Design review of a nanobody against KhpA

The nanobody covered a surface of the bacterial RNA-binding protein KhpA where a helix near the start of the chain lay beside a β-strand, with a short helical turn leading into that strand. The surface was rich in acidic side chains, interspersed with small hydrophobic ones and exposed backbone. All structures here were modeled, so every effect on binding should be read as a prediction and not as a measurement.

Target sequence: MADQVEDIVSLVESVVVPLIDYPDEFEIVGNETDGTLLVEMRVNPEDAGKVIGRQGRVIKAIRTLARAAASRANMHVEVELLD

Starting nanobody: QVQLQESGGGLVMTGGSLRLSCAVSGRTYNVRSMAWFRQAPGKEREFVSGMIFVLDLTYSADSVKDRFTISRDKTKNTVYLQMNSLKPEDTAVYYCAASRSVLIPGLVNEERYHYWGQGTQVTVSS

Here is the predicted structure of the unmutated complex.
Amino acid sequence: MADQVEDIVSLVESVVVPLIDYPDEFEIVGNETDGTLLVEMRVNPEDAGKVIGRQGRVIKAIRTLARAAASRANMHVEVELLD
Amino acid sequence: QVQLQESGGGLVMTGGSLRLSCAVSGRTYNVRSMAWFRQAPGKEREFVSGMIFVLDLTYSADSVKDRFTISRDKTKNTVYLQMNSLKPEDTAVYYCAASRSVLIPGLVNEERYHYWGQGTQVTVSS
């Protein structure tokens, strides 16, 4: 479970970090309970648009990849970018 | 949360080697960068060596860069500090620290670290 959660968190991080200008202001926190993983991110406000993308296309892609990886591990995942 | 436990400290002769370990437990997936710091008696705590996991990037202070190597064993959730060619001035309490952030910049800044171990004493004798 912890190794699978680490893999999902690392996947999201690996996609986000190359997109942003201020990786030292990027935080990512996982919280797993009963097979559901909540992944919450914070970024510098100037980077929020880069993670969301036009019409939400980037954050939707991140969620799709995370859900595919979580499904492989029999987990549910929600990925949120916090204000 | 995340807990850090250092081990491997001790007494060693000048020129000798030691390997410090920092075992990470709890929500290990929230650790994104790690570093070793040290504090000699009467001095401020200083950065020794650090690692940013997503980039597989390591960086060491100039005073130790040719002698100390940081490494990680992902399967054991453990980070190591291999210390070679030890000198009396390396005598200090060594602390393991961890951050939820990818610390570019800020790897050397102790205030950027969220979790700290209790420290392990390294004593280098003549």
């Amino acid at each position: 479970m912890a190794d699978q959660v680490e893999d999902i968190v690392s996947l999201v991080e690996s996609v986000v970090v190359p997109l942003i200008d201020y990786p030292d202001e990027f935080e990512i926190v996982g919280n797993e309970t009963d097979g559901t993983l909540l992944v919450e991110m914070r970024v510098n406000p100037e980077d929020a648009g880069k993670v969301i993308g036009r019409q939400g296309r980037v954050i939707k892609a991140i969620r799709t990849l995370a859900r595919a990886a979580a499904s492989r591990a029999n987990m549910h995942v929600e990925v949120e970018l916090l204000d | 949360q995340v807990q850090l436990q250092e081990s491997g400290g001790g007494l060693v002769m000048t020129g000798g080697s030691l390997r410090l370990s920092c075992a990470v437990s709890g929500r290990t997936y929230n650790v994104r960068s790690m570093a070793w710091f040290r504090q000699a008696p009467g001095k401020e705590r200083e950065f020794v060596s650090g690692m940013i996991f997503v980039l597989d990037l390591t960086y060491s202070a100039d005073s130790v860069k040719d002698r100390f190597t940081i490494s990680r064993d992902k399967t054991k959730n453990t980070v190591y500090l291999q210390m070679n060619s030890l000198k009396p001035e390396d005598t200090a309490v060594y602390y393991c620290a961890a951050s939820r952030s990818v610390l570019i910049p800020g790897l050397v800044n102790e205030e950027r670290y969220h979790y700290w171990g209790q420290g392990t004493q390294v004593t280098v004798s003549s």

Residues of KhpA are marked "target" throughout, and all others belong to the nanobody. In the starting design, CDR1 spanned the helix and the strand through R27, Y29, N30 and R32. V54 in CDR2 and R72 in the framework met the helix, while CDR3 ran along target residues D24 to V29 and reached across to target E13. Each variant was built from the working design, meaning the best one up to that point, and compared with it.

Variant 1. P105R and E110P were made together in CDR3. P105 had only grazed target D24, and E110 had no lasting contact with the target. Predicted affinity rose, and both edits entered the working design. The backbones of I104, R105 and G106 now formed hydrogen bonds to target D24, and I104 settled against target P23, while P110 made no regular contact. Proline lacks a backbone NH, so replacing it at 105 may have let the loop gather its amides around the aspartate. Removing a negative charge at 110 could also have helped against an acidic target, and the two effects were not separated.

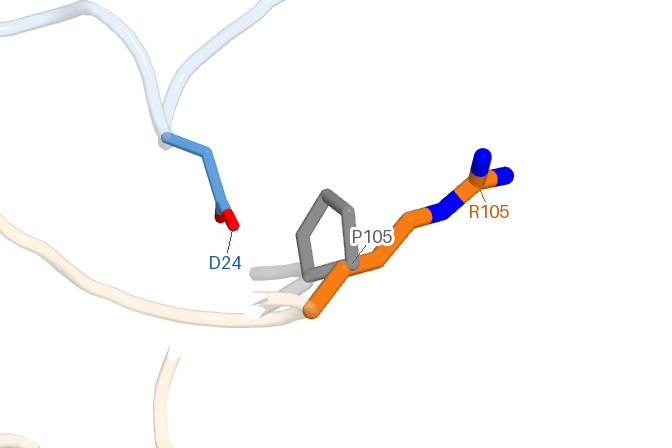
The P105R edit beside target D24, with the old side chain in gray, the new one in orange and the target residue in blue. Throughout, dashed lines are the polar contacts of just the one model drawn; a bond that most other predictions lack is treated as absent in the text.

Variant 2. L103N put a polar amide in place of a CDR3 leucine that had made only marginal contact with target D24. The variant ranked higher and became the working design. N103 was just as peripheral, but other contacts shifted: S101 gained a hydrogen bond to the backbone of target D24, V102 met target P23, and R112 leaned on target D24. R32 lost its salt bridge to target E6. Any benefit was probably indirect, through the way the loop sat.

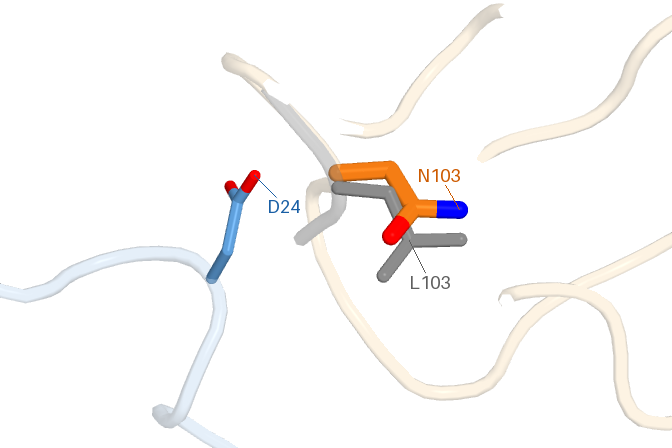
The L103N edit, shown with target D24.

Variant 3. R32K exchanged one positive side chain for another in CDR1. R32 had formed a salt bridge with target E13, donated a hydrogen bond to target S10 and rested against target I28. Predicted affinity fell sharply, and the edit was dropped. No reliable binding pose emerged, so the lysine's contacts could not be assigned. Charge alone was apparently insufficient, perhaps because lysine lacks the reach and the flat array of hydrogen-bond donors that arginine offers.

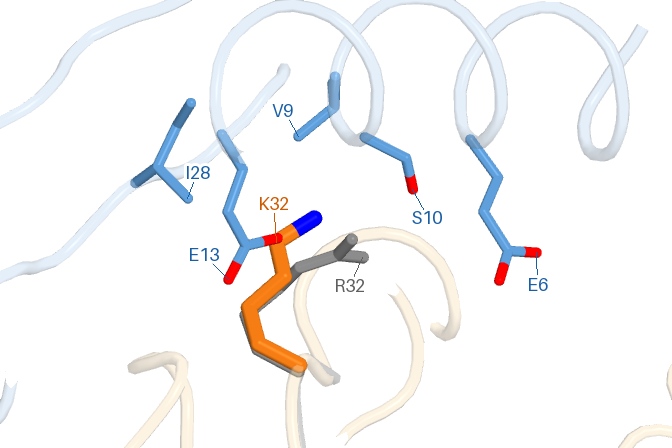
R32K among target E6, V9, S10, E13 and I28.

Variant 4. This variant combined N30L and R32S in CDR1 with N103R and R112H in CDR3. N30 had lain against target V29 and hydrogen-bonded to the backbone of target G30, and R32 had engaged target S10, E13 and I28. N103 had brushed target D24, while R112 had pressed against that residue and bonded to its backbone. The combination ranked far lower and was discarded. It could not be placed on the target with confidence. Losing R32 was a plausible cause, given variant 3, but the share of each edit remained unknown.

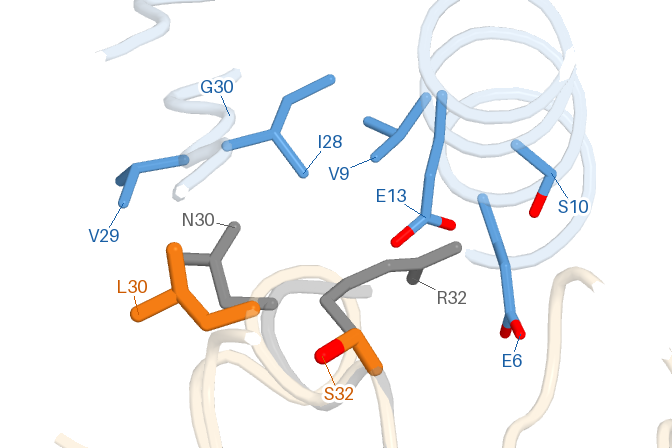
R32S and N30L, with the variant laid onto the earlier design's pose near target S10, E13, I28, V29 and G30.

Variant 5. I104Q changed a CDR3 residue whose side chain had sat against target P23 and whose backbone had bonded to target D24. The edit was predicted to destabilize the complex, so I104 stayed. Glutamine preserved the backbone bond but gave up the contact with target P23, as did V102. The framework salt bridges from R72 to target E6 and from K74 to target D7 also disappeared. A nonpolar side chain seemed the better partner for the proline ring.

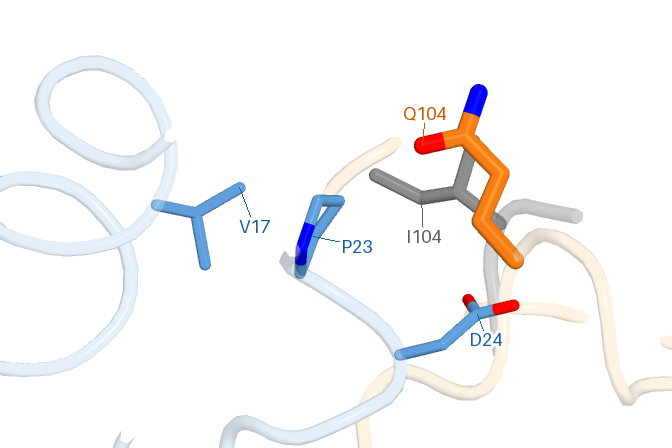
I104Q near target V17, P23 and D24.

Variant 6. R27L replaced the CDR1 arginine that had hydrogen-bonded to target N31 on the strand. Predicted affinity was much lower, and R27 was retained. The model gave no trustworthy arrangement of the complex. A leucine side chain cannot make that hydrogen bond, and it also removed a positive charge facing an acidic protein. Either loss could have contributed.

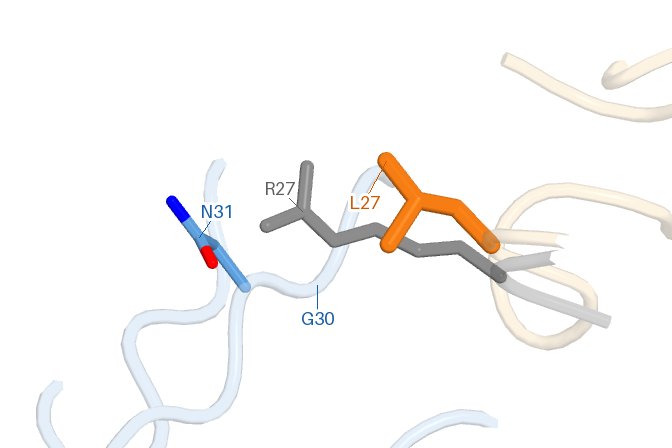
R27L superimposed on the earlier design's pose, beside target G30 and N31.

Variant 7. V102P introduced proline into CDR3, where valine had nestled against target E13 and P23. The variant ranked far below the working design and was set aside. Its position on the target was uncertain, leaving no contacts to interpret. Proline removes a backbone donor and restricts the chain's shape, which may have kept this part of the loop from lying along the target's backbone.

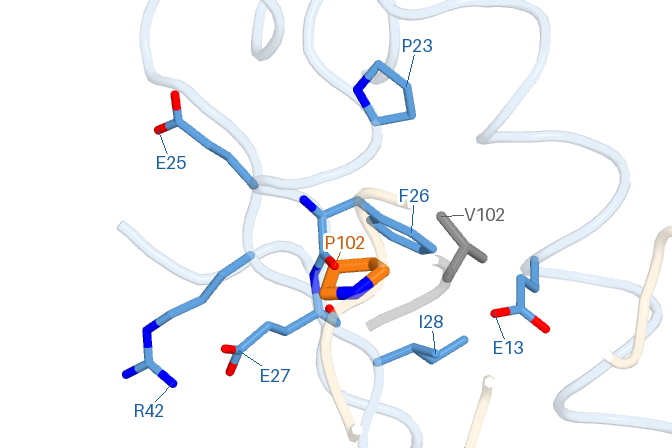
V102P laid onto the earlier design's pose, with target residues including E13, P23, F26 and I28.

Variant 8. R32L put a hydrophobic side chain where arginine had made polar contacts with target S10 and E13 and touched target I28. Predicted affinity fell steeply, and the working design was unchanged. No convincing pose was found. Leucine might in principle have packed against target I28, but it had nothing to offer the serine hydroxyl or the glutamate, which suggested that the polar end of arginine mattered.

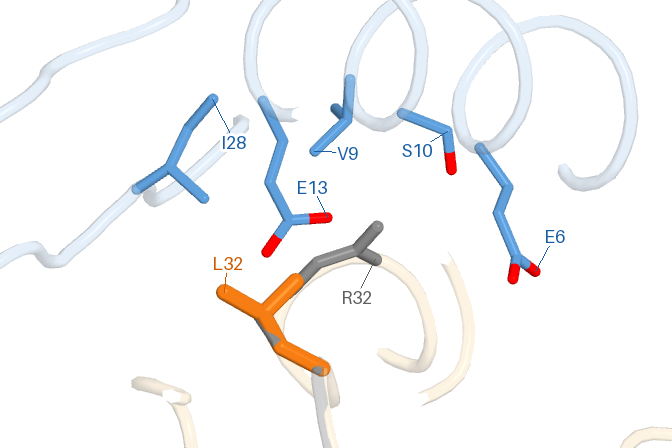
R32L overlaid on the earlier design's pose, among target E6, V9, S10, E13 and I28.

Variant 9. Y29W in CDR1 came with N103L, I104V and R105D in CDR3. Y29 had lain against target V5, E6 and G30, and N103 had only skimmed target D24. I104 had covered target P23, and the backbones of I104 and R105 had bonded to target D24. Predicted affinity was higher, and all four edits were carried forward, which restored the original leucine at 103. W29 kept the tyrosine's contacts, extended to target A2 and V9, and hydrogen-bonded to the backbone of target G30. L103 stayed peripheral, V104 did the same work as isoleucine, and D105 kept the backbone bond despite bringing a like charge close to target D24. Elsewhere, R32 regained its salt bridge to target E6, R100 met target V29, and V102 met target F26. V54 left target S14, and the R72 and K74 salt bridges were lost. The larger indole ring plausibly filled the space between helix and strand better, but none of the edits was isolated, so tryptophan could not be given the credit.

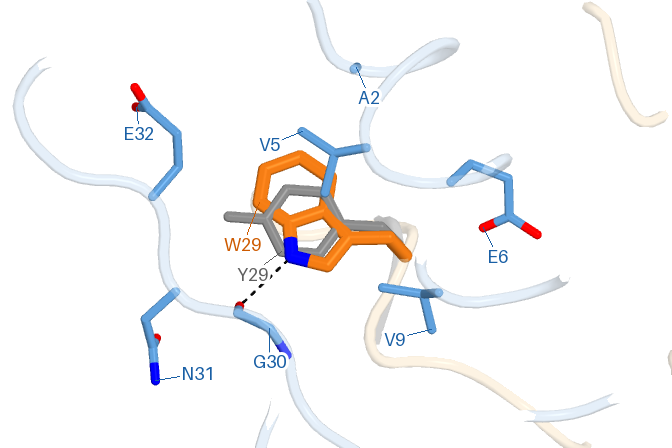
Y29W with target A2, V5, E6, V9 and G30 among the surrounding residues.

Variant 10. S101Y enlarged a CDR3 serine that had hydrogen-bonded to the backbone of target F26. The variant ranked lower, and serine was kept. Tyrosine spread over target E25, F26 and E27 but did not make that bond, and R112 lost a salt bridge to target D24. The added packing apparently did not compensate for a small hydroxyl placed close to the target's backbone.

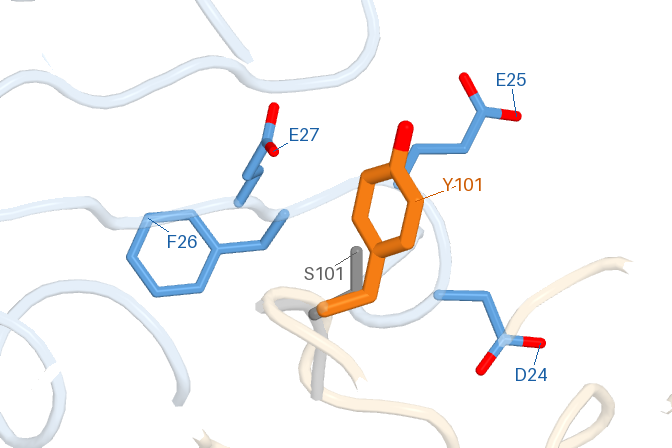
S101Y alongside target D24, E25, F26 and E27.

Variant 11. R32I placed a branched hydrocarbon at a position where arginine now bridged target E6 and E13, bonded to target S10 and contacted target I28. The edit was predicted to destabilize the complex severely and was not kept. The nanobody had no well-defined placement. As with leucine, the likely problem was a nonpolar group facing acidic side chains that had lost their partner.

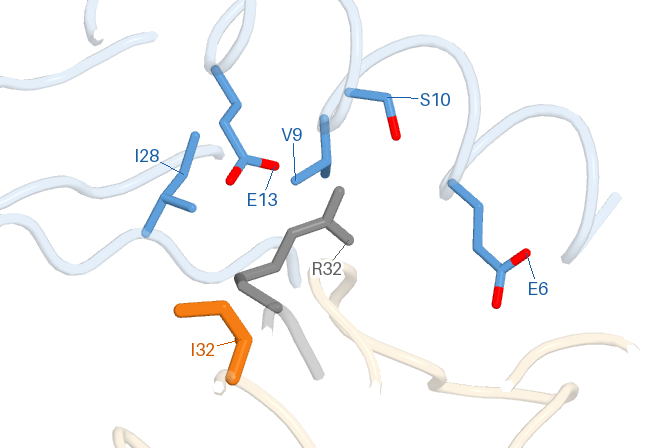
R32I, shown with target E6, V9, S10, E13 and I28.

Variant 12. R32N substituted a short, neutral amide for the same arginine, with its contacts to target E6, S10, E13 and I28. Predicted affinity was far lower, so R32 remained. Again the pose was too uncertain to read. Together with lysine, leucine and isoleucine, this result suggested that the site needed length, positive charge and hydrogen-bonding geometry in a single side chain.

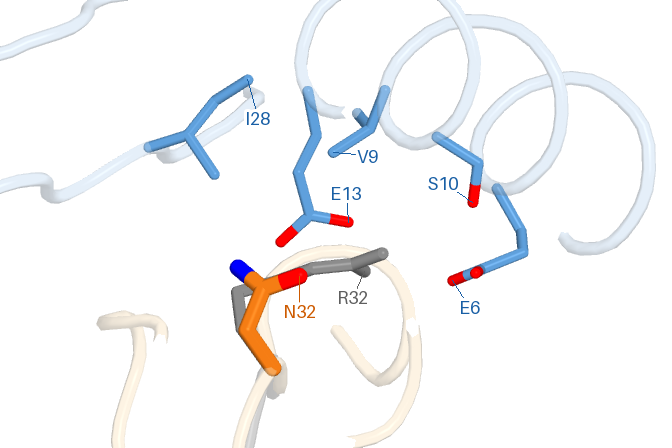
R32N placed on the earlier design's pose, near target E6, V9, S10, E13 and I28.

Variant 13. V54Y brought an aromatic ring into CDR2, where valine had rested on target E13. Predicted affinity fell, and the valine stayed. Tyrosine touched more of the helix, covering target E13, S14 and V17, and R112 gained contact with target D24, but V102 came away from target F26. The extra bulk may have disturbed the seating of CDR3.

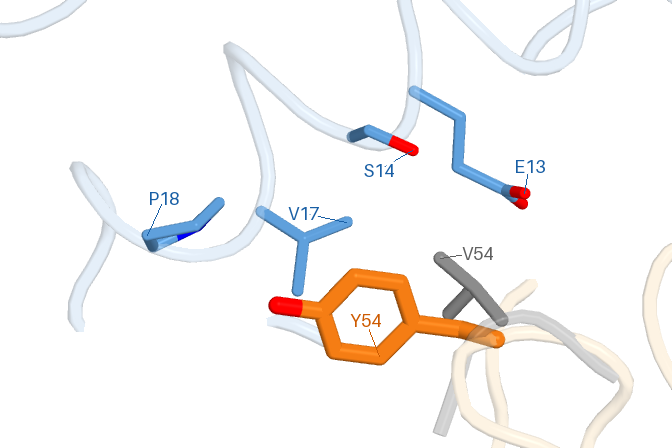
V54Y beside target E13, S14, V17 and P18.

Variant 14. I52V shortened a CDR2 side chain that had no persistent contact with the target. The variant ranked higher and became the working design. V52 did not engage the target either, and the only other change was the loss of a salt bridge between R112 and target D24. The contacts did not explain the gain.

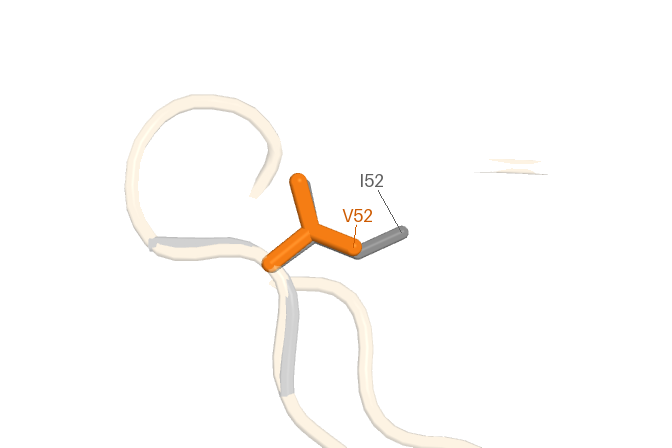
The I52V edit, with no target residue close enough to be drawn.

Variant 15. L103M swapped the CDR3 leucine at the fringe of target D24 for a more flexible, unbranched side chain. Predicted affinity was lower, and the edit was dropped. Methionine made equally little contact, while V104 lost its packing against target P23. As in variant 2, position 103 seemed to act through the rest of the loop.

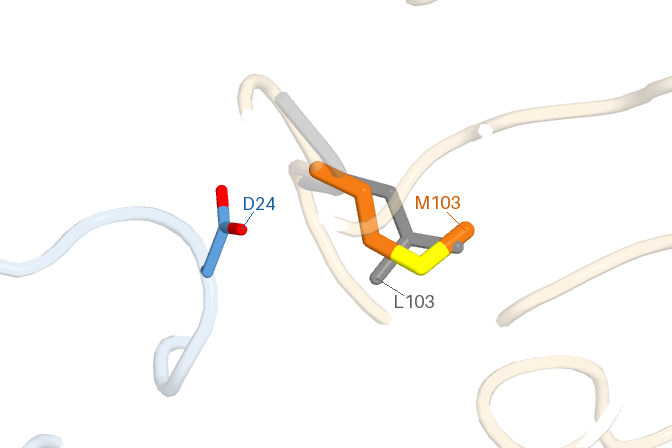
L103M next to target D24.

Variant 16. R100S removed a CDR3 arginine that had formed a salt bridge with target E27, lain across target E27 and V29, and paired its backbone with that of target I28. The edit was predicted to stabilize the complex and was adopted. Serine preserved the backbone pairing and hydrogen-bonded to target E27, without the salt bridge or the packing. A short side chain may have been less costly to hold in place, although the contacts alone did not establish why it did better.

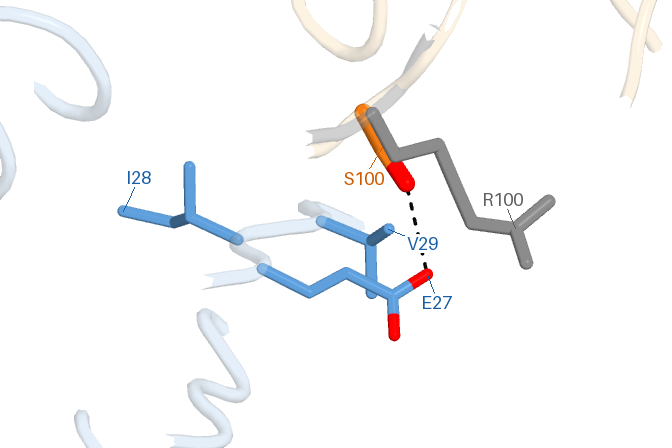
R100S with target E27, I28 and V29.

Variant 16 was the best design overall. It ranked far higher than the starting nanobody, and its interface was modeled with confidence. It carried Y29W, I52V, R100S, I104V, P105D (by way of arginine) and E110P.

Final nanobody: QVQLQESGGGLVMTGGSLRLSCAVSGRTWNVRSMAWFRQAPGKEREFVSGMVFVLDLTYSADSVKDRFTISRDKTKNTVYLQMNSLKPEDTAVYYCAASSSVLVDGLVNPERYHYWGQGTQVTVSS

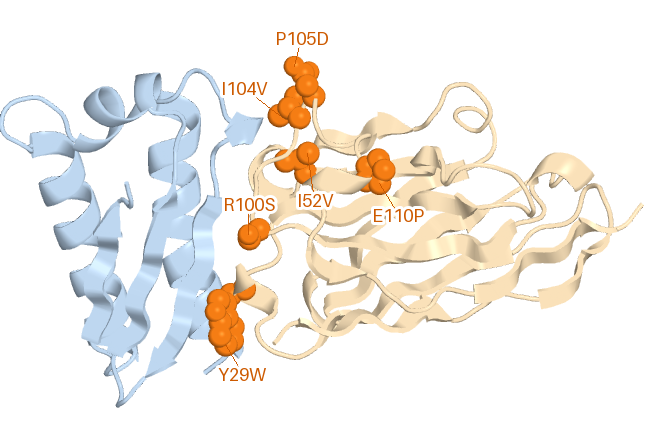
The whole final complex, with the target in pale blue, the nanobody in pale orange and the side chains that differ from the start as orange spheres.

The predictions favored a binder whose CDR1 spanned the target's helix and strand. The clearest requirement was arginine at 32, facing target E6, S10 and E13. Arginine at 27, bonding to target N31, was also strongly preferred to the one alternative tried. A large aromatic residue at 29 covered the patch around target V5 and V9, and N30 bonded to the backbone of target G30, though neither position was edited alone.

In CDR3, the predictions favored small side chains and an available backbone. Serines at 100 and 101 bonded to target E27 and the backbone of target F26, V102 paired its backbone with target D24 and F26, and a branched nonpolar residue at 104 covered target P23. The backbone from 104 to 106 held target D24, supported by R112. The choices to avoid were replacing R32, leucine at 27, proline at 102, methionine at 103, glutamine at 104, and the bulk of tyrosine at 54 or 101. Acidic as this surface was, predicted affinity depended more on where a positive charge sat than on how many the binder carried.